Scientist: What surface does this nanobody cover on its target, a bacterial anti-sigma factor antagonist? Here are the sequences.

Target: MQNKNEVTLKKQGSVVIFNIQGDITSFSEPFLNQAYKEANDQGTEKILLNLEEGAYINSGGIAVLIQILAQTKKNNQQISITGLSEHFKKIFNMVGITKFADIHNDVESAIAVMSK

Starting nanobody: QVQLQESGGGLVAAGGSLRLSCAASGNTSGIYIMGWYRQAPGKERELVASILLDGITKYADSVKGRFTISRDNAKNTVYLAMASLKPEDTAVYYCAAGGITIRLGIDVTPDDDTYWGQGTQVTVSS

The two are predicted to dock like this:
């Protein structure tokens, strides 16, 4: 069964939350790019990526995520990631994502930190 | 665009030891997991051991306590120390390296696009 990405944007205070449903692969690139473009066009300064438990992220998906993260640095945007257990925070650190993004336990704690 | 060079196989008596090496060269920036598989005559290829870039290991039950996987990240090289070898360990051993697939909250496994070495024969005489 082919899983499609669904990326929905929700604004909470100054933070735009990307609720990312489905697997993240190289095929996710247009969906994530469109979501980022929409947020960026609205003048967003703070982005939170909320990942779905149980989702598959392969090497192509890691590359797509890193491309988005690098774009946020180019545009001077703060970006964070949530939806990870401690083991998977370590994996994301191993693949280089933490060079670009802070990782938080849940949406509420991320918003509390990012809104300061 | 990644090449794997294996060494260390050979003939050894039961109870003996061997150490396999596999060096990865080329564009290694996407290599997050390395490991060893083996294939005995008439059998399916099976995982022996794997190791993530951060050092987390996985072993087949048949080799736990006897085999140790390790890696030198600076050299992109993985090693398999094999002790207490048995005739049942006789196989062609293949080095594998590649990216990972993450199942959030569940596990981390190799990607479908894995690089393979040409294999090295290990023969354990009874």
């Amino acid at each position: 069964m082919q899983n499609k990405n669904e990326v929905t944007l929700k604004k909470q205070g100054s933070v735009v939350i990307f609720n990312i449903q489905g697997d993240i692969t190289s095929f996710s690139e247009p969906f994530l790019n469109q979501a980022y473009k929409e947020a960026n066009d609205q003048g967003t300064e703070k982005i939170l990526l909320n990942l779905e438990e149980g989702a598959y992220i392969n090497s192509g998906g890691i590359a797509v995520l890193i491309q988005i993260l690098a774009q946020t640095k180019k545009n001077n945007q703060q970006i964070s990631i949530t939806g990870l257990s401690e083991h998977f925070k370590k994996i994301f650190n191993m693949v280089g994502i933490t060079k670009f993004a802070d990782i938080h336990n849940d949406v509420e704690s991320a918003i509390a930190v990012m809104s300061k | 665009q990644v090449q794997l060079q294996e060494s260390g196989g050979g003939l050894v008596a039961a109870g003996g030891s061997l150490r396999l090496s596999c060096a990865a060269s080329g564009n290694t920036s996407g290599i997050y997991i390395m490991g060893w598989y083996r294939q005995a005559p008439g059998k399916e290829r099976e995982l022996v051991a794997s190791i993530l870039l951060d050092g987390i290991t996985k072993y087949a039950d048949s080799v736990k306590g006897r085999f140790t996987i390790s890696r030198d990240n600076a050299k992109n090289t993985v090693y398999l120390a094999m002790a207490s070898l048995k005739p049942e360990d006789t196989a062609v051993y293949y080095c594998a390296a590649g990216g990972i697939t993450i199942r959030l909250g569940i596990d981390v496994t190799p990607d479908d696009d894995t690089y393979w070495g040409q294999g090295t024969q290990v023969t354990v005489s009874s």

Colleague: It covers an exposed strand around the target's Tyr56 and Ile57, the helix beginning near Ser59, and a largely hydrophobic helical face from His87 to Val95. CDR3 makes most of the contacts, and numbering is sequential along each chain. All structures and effects here are a model's predictions, plausible but untested by experiment. Each mutant is compared with the template, the best design so far.

Scientist: What does Y32W/V108N do to the starting nanobody?

Colleague: Its Tyr32, in CDR1, rests on the target's Met94 and Val95, and Val108, in CDR3, on Ile91. The pair is predicted to be very damaging, leaving no reliable binding mode. A polar amide may suit Ile91 poorly, or tryptophan may crowd the helix.

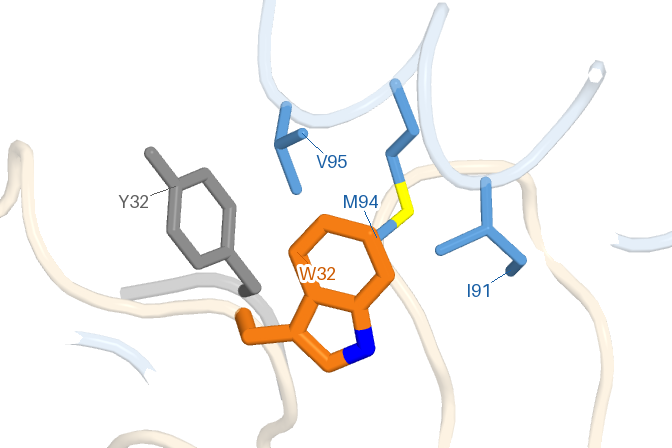
Y32W overlaid on the template pose near Ile91, Met94 and Val95, with the old side chain gray, the new one orange and target residues blue. Dashes in these pictures mark polar contacts in a single prediction; the description keeps to bonds found in a majority of the models.

Scientist: And T101G/R103I/T114V, all in CDR3?

Colleague: The binder's Thr101 touches the target's Tyr56 and Asn58, Arg103 lies against Tyr56 and hydrogen-bonds to it, and Thr114 has no consistent partner. This mutant scores far below the template and cannot be placed with confidence. Glycine may loosen the loop, while isoleucine lacks arginine's reach and polar tip.

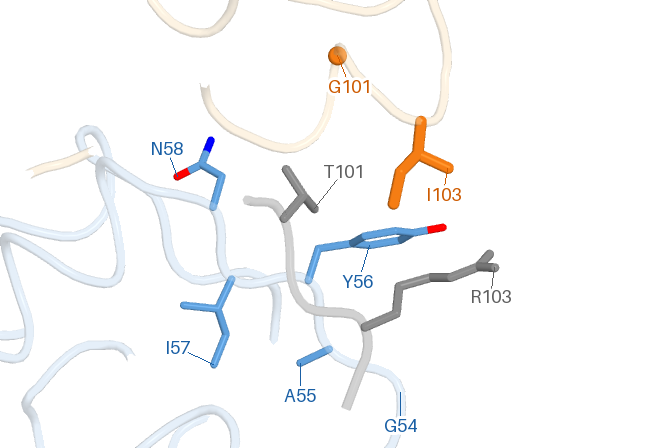
R103I and T101G overlaid on the template pose beside the target's Tyr56 and Asn58.

Scientist: What about L52W/V108S?

Colleague: Leu52, in CDR2, only grazes the target's Ile91 and Met94, while Val108 covers Ile91. Predicted affinity falls sharply, with no dependable pose. Both polar replacements of Val108 fare badly, suggesting that Ile91 prefers a nonpolar neighbor, but each comes with a bulky tryptophan that could be responsible.

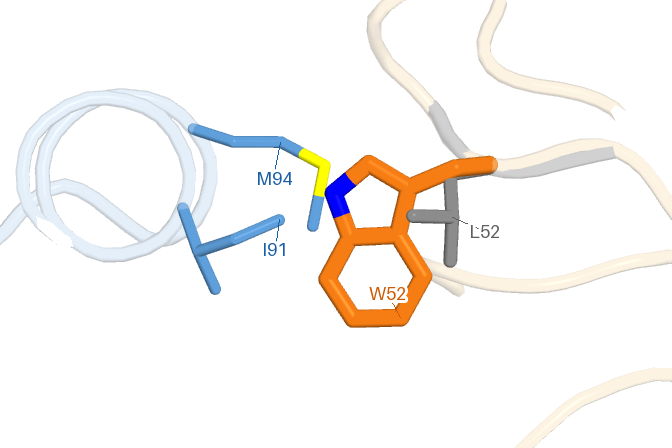
L52W overlaid on the template pose near the target's Ile91 and Met94.

Scientist: How does I100S/I102W fare?

Colleague: The binder's Ile100 hydrogen-bonds through its backbone to the target's Ser59. Ile102 pairs its backbone with Ile57 and puts its side chain among Phe88, Ile91 and Phe92. By the score the mutant is greatly inferior, and its placement is uncertain. Tryptophan may overfill that hydrophobic cluster and displace the backbone pairing, though serine could contribute.

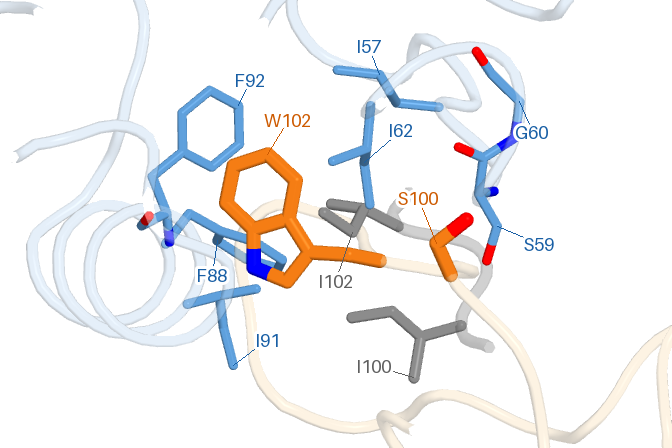
I102W and I100S overlaid on the template pose among the target's Ile57, Ser59, Phe88, Ile91 and Phe92.

Scientist: Take L53I/R103K/L104E.

Colleague: Leu53, in CDR2, touches the target's Met94, and Arg103 engages Tyr56. Leu104 nestles among Leu51, Ile57, Leu84 and Phe92, with backbone hydrogen bonds to Gly54 and Ala55. The combination is predicted to be severely damaging, and no credible complex emerges. Glutamate is my main suspect, since burying a charge in a hydrophobic pocket is costly, but the milder substitutions aren't tested separately.

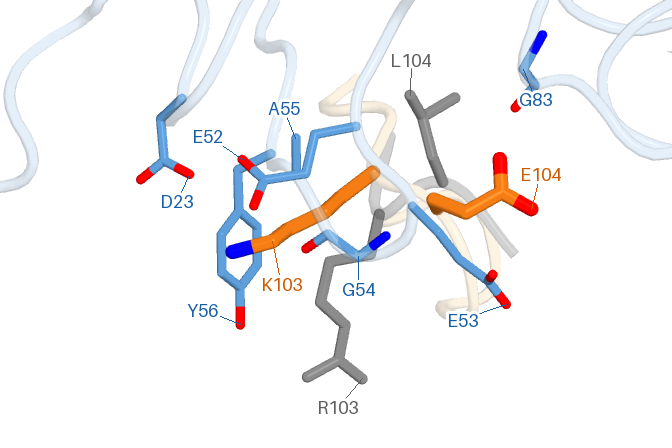
L104E and R103K overlaid on the template pose by the target's Gly54, Ala55 and Tyr56.

Scientist: What happens with L104W/G105D/I106Y?

Colleague: Leu104 fills that pocket, while the binder's Gly105 brushes the target's Phe88, and Ile106 brushes Gly54 and Phe88. The mutant scores below the template. Trp104 lies against Glu53, Gly54, Leu84 and Ser85, without leucine's backbone bonds or its contacts with Leu51, Ile57 and Phe92. Asp105 finds no stable partner, Tyr106 skims His87, and Met94 trades the binder's Tyr32 for Leu52. The large ring apparently sits at the pocket's rim.

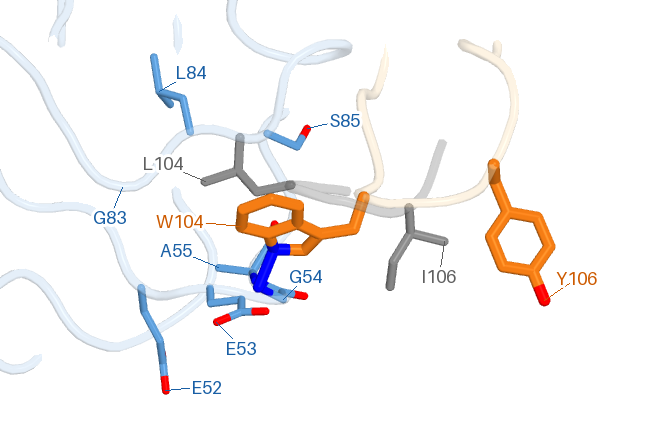
L104W and I106Y near the target's Glu53, Gly54, Leu84 and Ser85.

Scientist: And I102V/R103Q?

Colleague: Ile102 joins the target's Ile57 backbone and the cluster around Phe88, and Arg103 leans on Tyr56. There is a steep fall in predicted affinity, and the pose becomes unreliable. Valine is one carbon shorter and may underfill the cluster, while glutamine may cover the tyrosine ring less well.

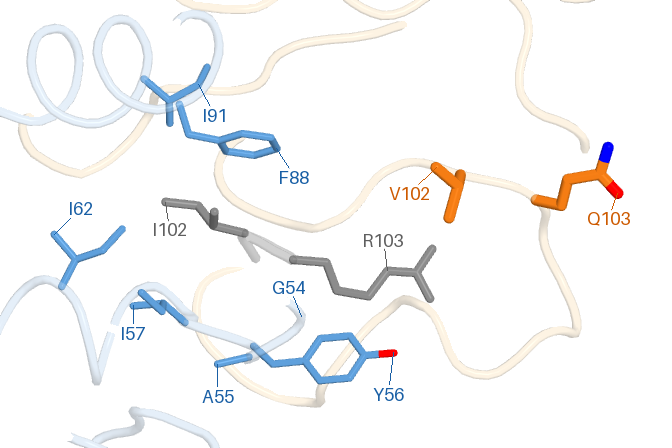
I102V and R103Q overlaid on the template pose near the target's Tyr56, Ile57, Phe88 and Ile91.

Scientist: What does Y32K/G105D do?

Colleague: Tyr32 sits on the target's Met94 and Val95, and Gly105 has only a glancing contact with Phe88. This pair is predicted to be advantageous and becomes the template. Asp105 hydrogen-bonds to the backbone and side chain of Ser85, while Lys32 hardly reaches Met94. The binder's Ile100 picks up Val95 but loses one hydrogen bond to Ser59, and Leu104 adds packing on Ala55. The new polar contacts or the repacking could explain the gain.

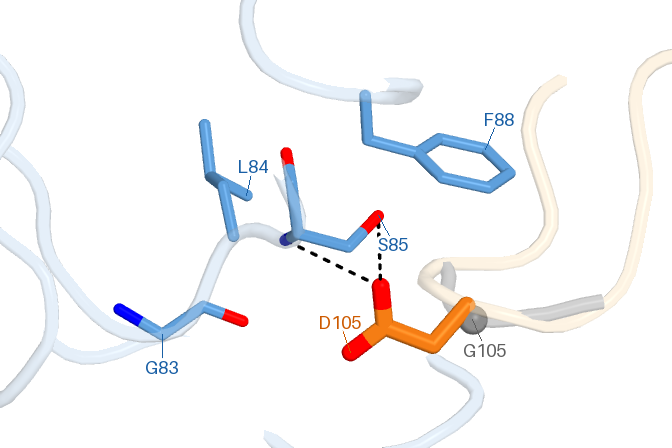
G105D beside the target's Leu84, Ser85 and Phe88.

Scientist: From that template, what about D54N/G99S/D105G?

Colleague: The binder's Asp54, in CDR2, touches the target's Met94, Gly99 grazes Ser59, and Asp105 bonds to Ser85. The mutant is far inferior by the score, with no trustworthy pose. Glycine cannot make aspartate's side-chain bonds, and serine at 99 might crowd or reshape the approach to Ser59.

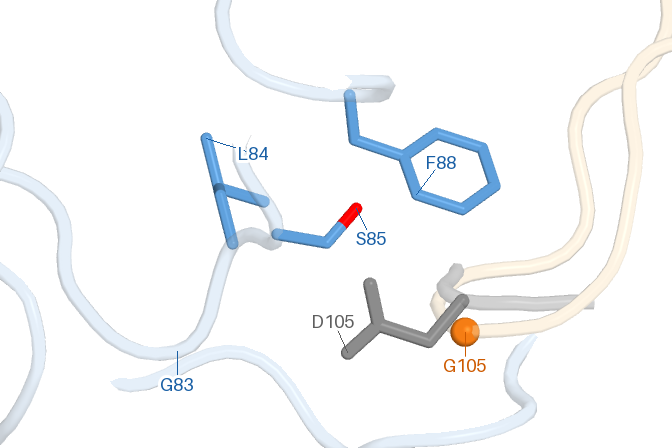
D105G near the target's Leu84, Ser85 and Phe88.

Scientist: And D54N/D105G/P110F?

Colleague: Asp54 and Asp105 again start on the target's Met94 and Ser85, and Pro110, in CDR3, has no lasting target contact. Predicted affinity rises, making this the template, with Lys32 retained. Asn54 keeps Met94, Gly105 skims Phe88, Phe110 has no steady partner, and Leu104 loses its packing on Ala55. These contacts don't explain the gain. The Ser85 bonds are evidently dispensable here, and the contrast with the previous mutant points to a harmful G99S, a helpful P110F, or both.

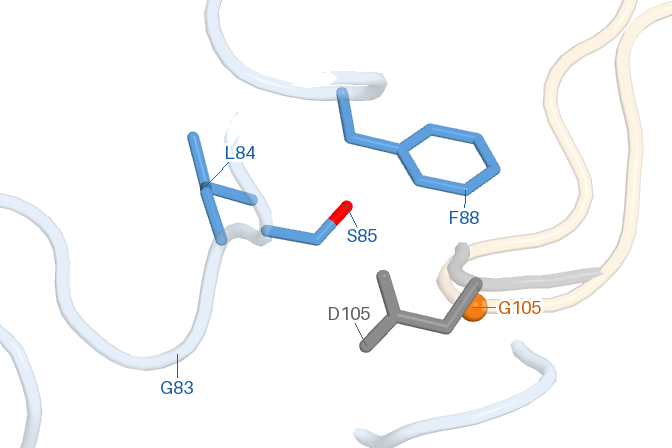
D105G in this mutant, with the target's Leu84, Ser85 and Phe88.

Scientist: How does N54I/L104Y/G105V compare?

Colleague: Asn54 touches the target's Met94, and Gly105 is just within reach of Phe88. Leu104 now sits among Leu51, Ile57, Phe88 and Phe92, still paired with Gly54 and Ala55. The mutant scores well below the template and has no convincing placement. Tyrosine's rigid ring and hydroxyl may not fit the pocket, and branched valine could strain the turn.

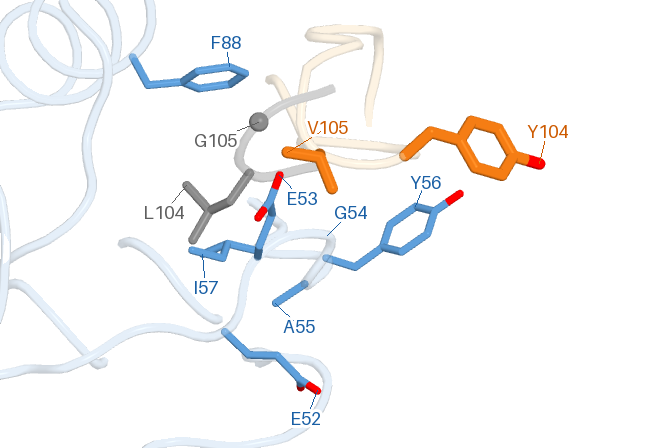
L104Y and G105V overlaid on the template pose near the target's Gly54, Ala55, Ile57 and Phe88.

Scientist: What of N54R/L104Y?

Colleague: Asn54 contacts the target's Met94 and Leu104 occupies the pocket, as before. The pair is predicted to be highly damaging, again without a reliable pose. Gly105 is intact, so valine isn't needed for a collapse. The shared tyrosine is the likelier cause, although position 54 changes both times.

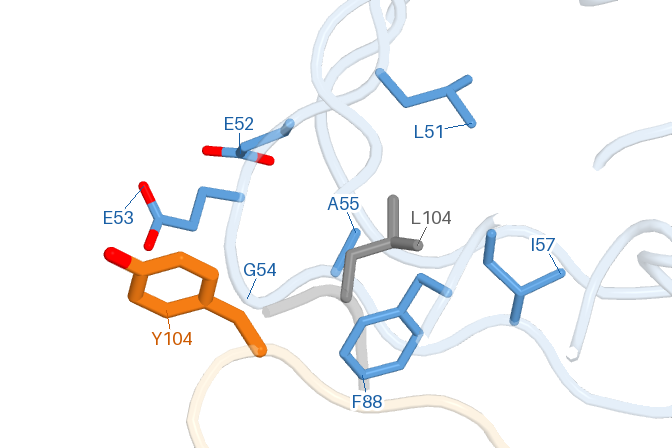
L104Y overlaid on the template pose by the target's Leu51, Ile57 and Phe88.

Scientist: Consider G105D/I106G.

Colleague: Both binder residues lie at the interface's edge, Gly105 near the target's Phe88, and Ile106 lightly touching Gly54 and Phe88 in the starting model. The pair is predicted to be tolerated, scoring about level, and the template stays. Asp105 now rests on Gly54, and Gly106 grazes Phe88. Leu104 loses Phe92 and its bond to Gly54, Ile100 shifts from Val95 to Ile62, and the binder's Asp111 adds packing on Ser59. Gains and losses may cancel, and Ile106's side chain seems nonessential.

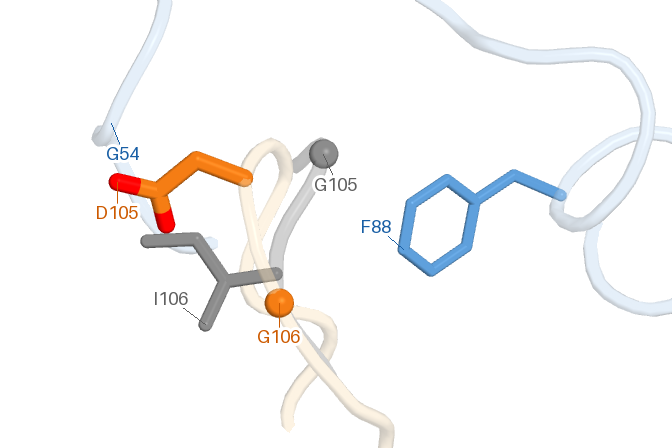
G105D and I106G beside the target's Gly54 and Phe88.

Scientist: What about N54Q/R103K/L104A?

Colleague: In the template, Asn54 meets the target's Met94, Arg103 lies on Tyr56, and Leu104 plugs the pocket. Predicted affinity falls heavily, and the binding mode is unresolved. Alanine could still make the backbone bonds but would leave the pocket mostly empty, which may matter more than the two conservative changes.

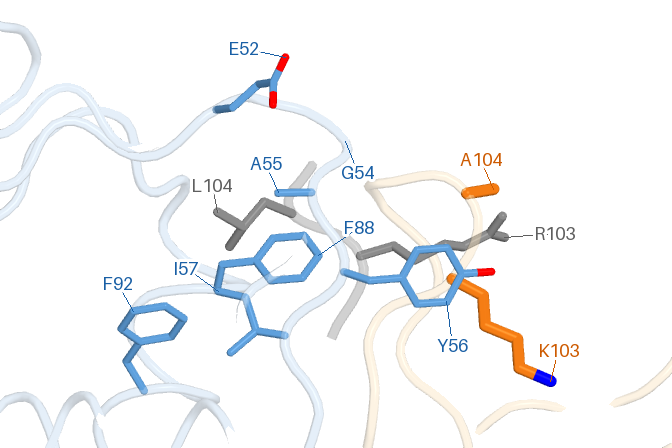
L104A and R103K overlaid on the template pose near the target's Tyr56, Ile57, Phe88 and Phe92.

Scientist: And L53F/I100N/R103Y?

Colleague: Leu53 touches the target's Met94, Ile100 bonds to the Ser59 backbone and covers Val95, and Arg103 rests on Tyr56. By the score this is markedly inferior, with no secure pose. Asparagine would put a polar group against Val95, and either new ring could crowd its neighbors.

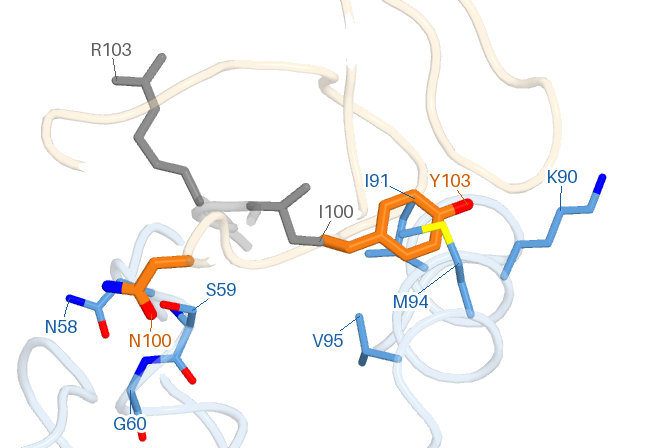
I100N and R103Y overlaid on the template pose, with the target's Asn58, Ser59, Met94 and Val95.

Scientist: How does L52E/L104F do?

Colleague: Leu52 makes slight contact with the target's Ile91 and Met94, and Leu104 is in its pocket. The mutant scores far below the template, and the model cannot place it confidently. Phenylalanine is hydrophobic, so the pocket may select for shape too. However, glutamate's charge beside the nonpolar helix could also account for the loss.

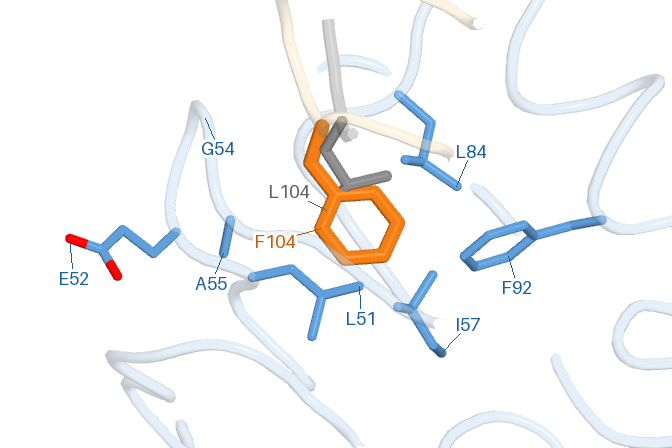
L104F among the target's Leu51, Ile57, Leu84 and Phe92.

Scientist: What about L52S/L53M/N54Y, all in CDR2?

Colleague: Leu52 skims the target's Ile91 and Met94, and Leu53 and Asn54 both rest on Met94. The set is predicted to be strongly damaging, though a pose remains. Ser52 loses steady contact, Met53 keeps Met94, and Tyr54 touches Lys90 and Met94. The binder's Ile56 gains Ile91, and Arg103 gains Gly54 and a hydrogen bond to Tyr56. Meanwhile Ile100 leaves Val95, and Asp111 loses its bond to the Ser59 backbone. Those losses may outweigh the additions, or Leu52 may support the loops.

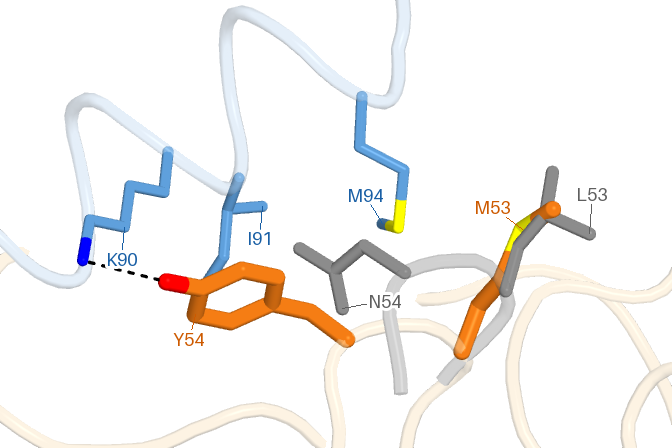
N54Y and L53M by the target's Lys90, Ile91 and Met94.

Scientist: And R103V/D111Y?

Colleague: Arg103 lies along the target's Tyr56, and Asp111, in CDR3, hydrogen-bonds to Ser59's backbone and side chain. Predicted affinity falls a long way, leaving no believable pose. Aspartate suits the start of a helix, where backbone amides need acceptors, and tyrosine probably cannot replace it. Valine may also be too short to cover Tyr56.

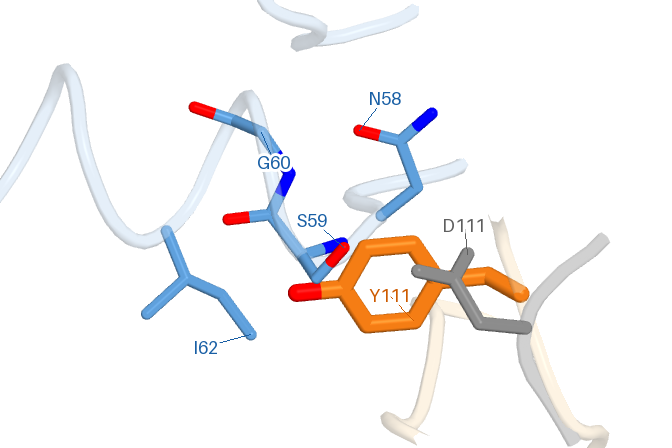
D111Y overlaid on the template pose near the target's Asn58, Ser59 and Gly60.

Scientist: Which design is best overall?

Colleague: The one carrying Y32K/D54N/P110F, with position 105 back to glycine. It scores far above the starting nanobody, and its predicted interface is moderately confident. None of the three mutations is tested alone.

Final nanobody: QVQLQESGGGLVAAGGSLRLSCAASGNTSGIKIMGWYRQAPGKERELVASILLNGITKYADSVKGRFTISRDNAKNTVYLAMASLKPEDTAVYYCAAGGITIRLGIDVTFDDDTYWGQGTQVTVSS

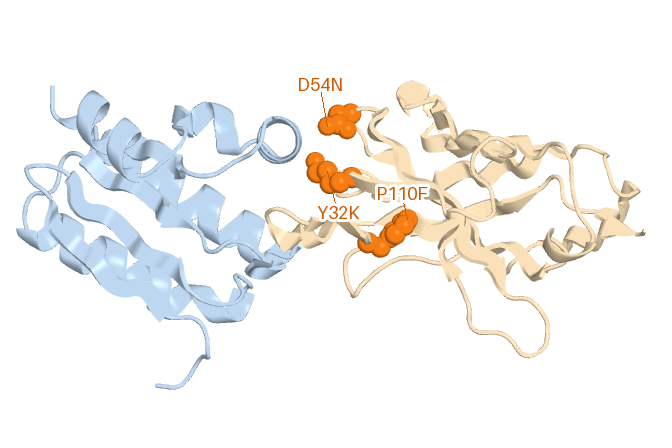
The final complex, with the target pale blue, the binder pale orange and side chains that differ from the start as orange spheres.

Scientist: So what does this target want from a binder?

Colleague: The predictions favor a CDR3 whose backbone pairs with the target's Gly54, Ala55, Ile57 and Ser59 and presents medium-sized aliphatic side chains. Leu104 fills the pocket by Leu51, Ile57 and Phe92, Ile102 meets Phe88, Ile91 and Phe92, and Ile100 and Val108 cover Val95 and Ile91. They also favor keeping Thr101 and the long Arg103 against Tyr56, and Asp111 as an acceptor for Ser59. In CDR2, Leu53 and Asn54 cover Met94, Ile56 meets His87, and Leu52 appears worth keeping.

Positions 32, 105, 106 and 110 allow some change. The predictions argue against aromatic, charged or tiny residues at 104, resizing Ile102, and polar replacements at 100 or 108. Since the mutations always come in groups, each of those preferences remains an inference.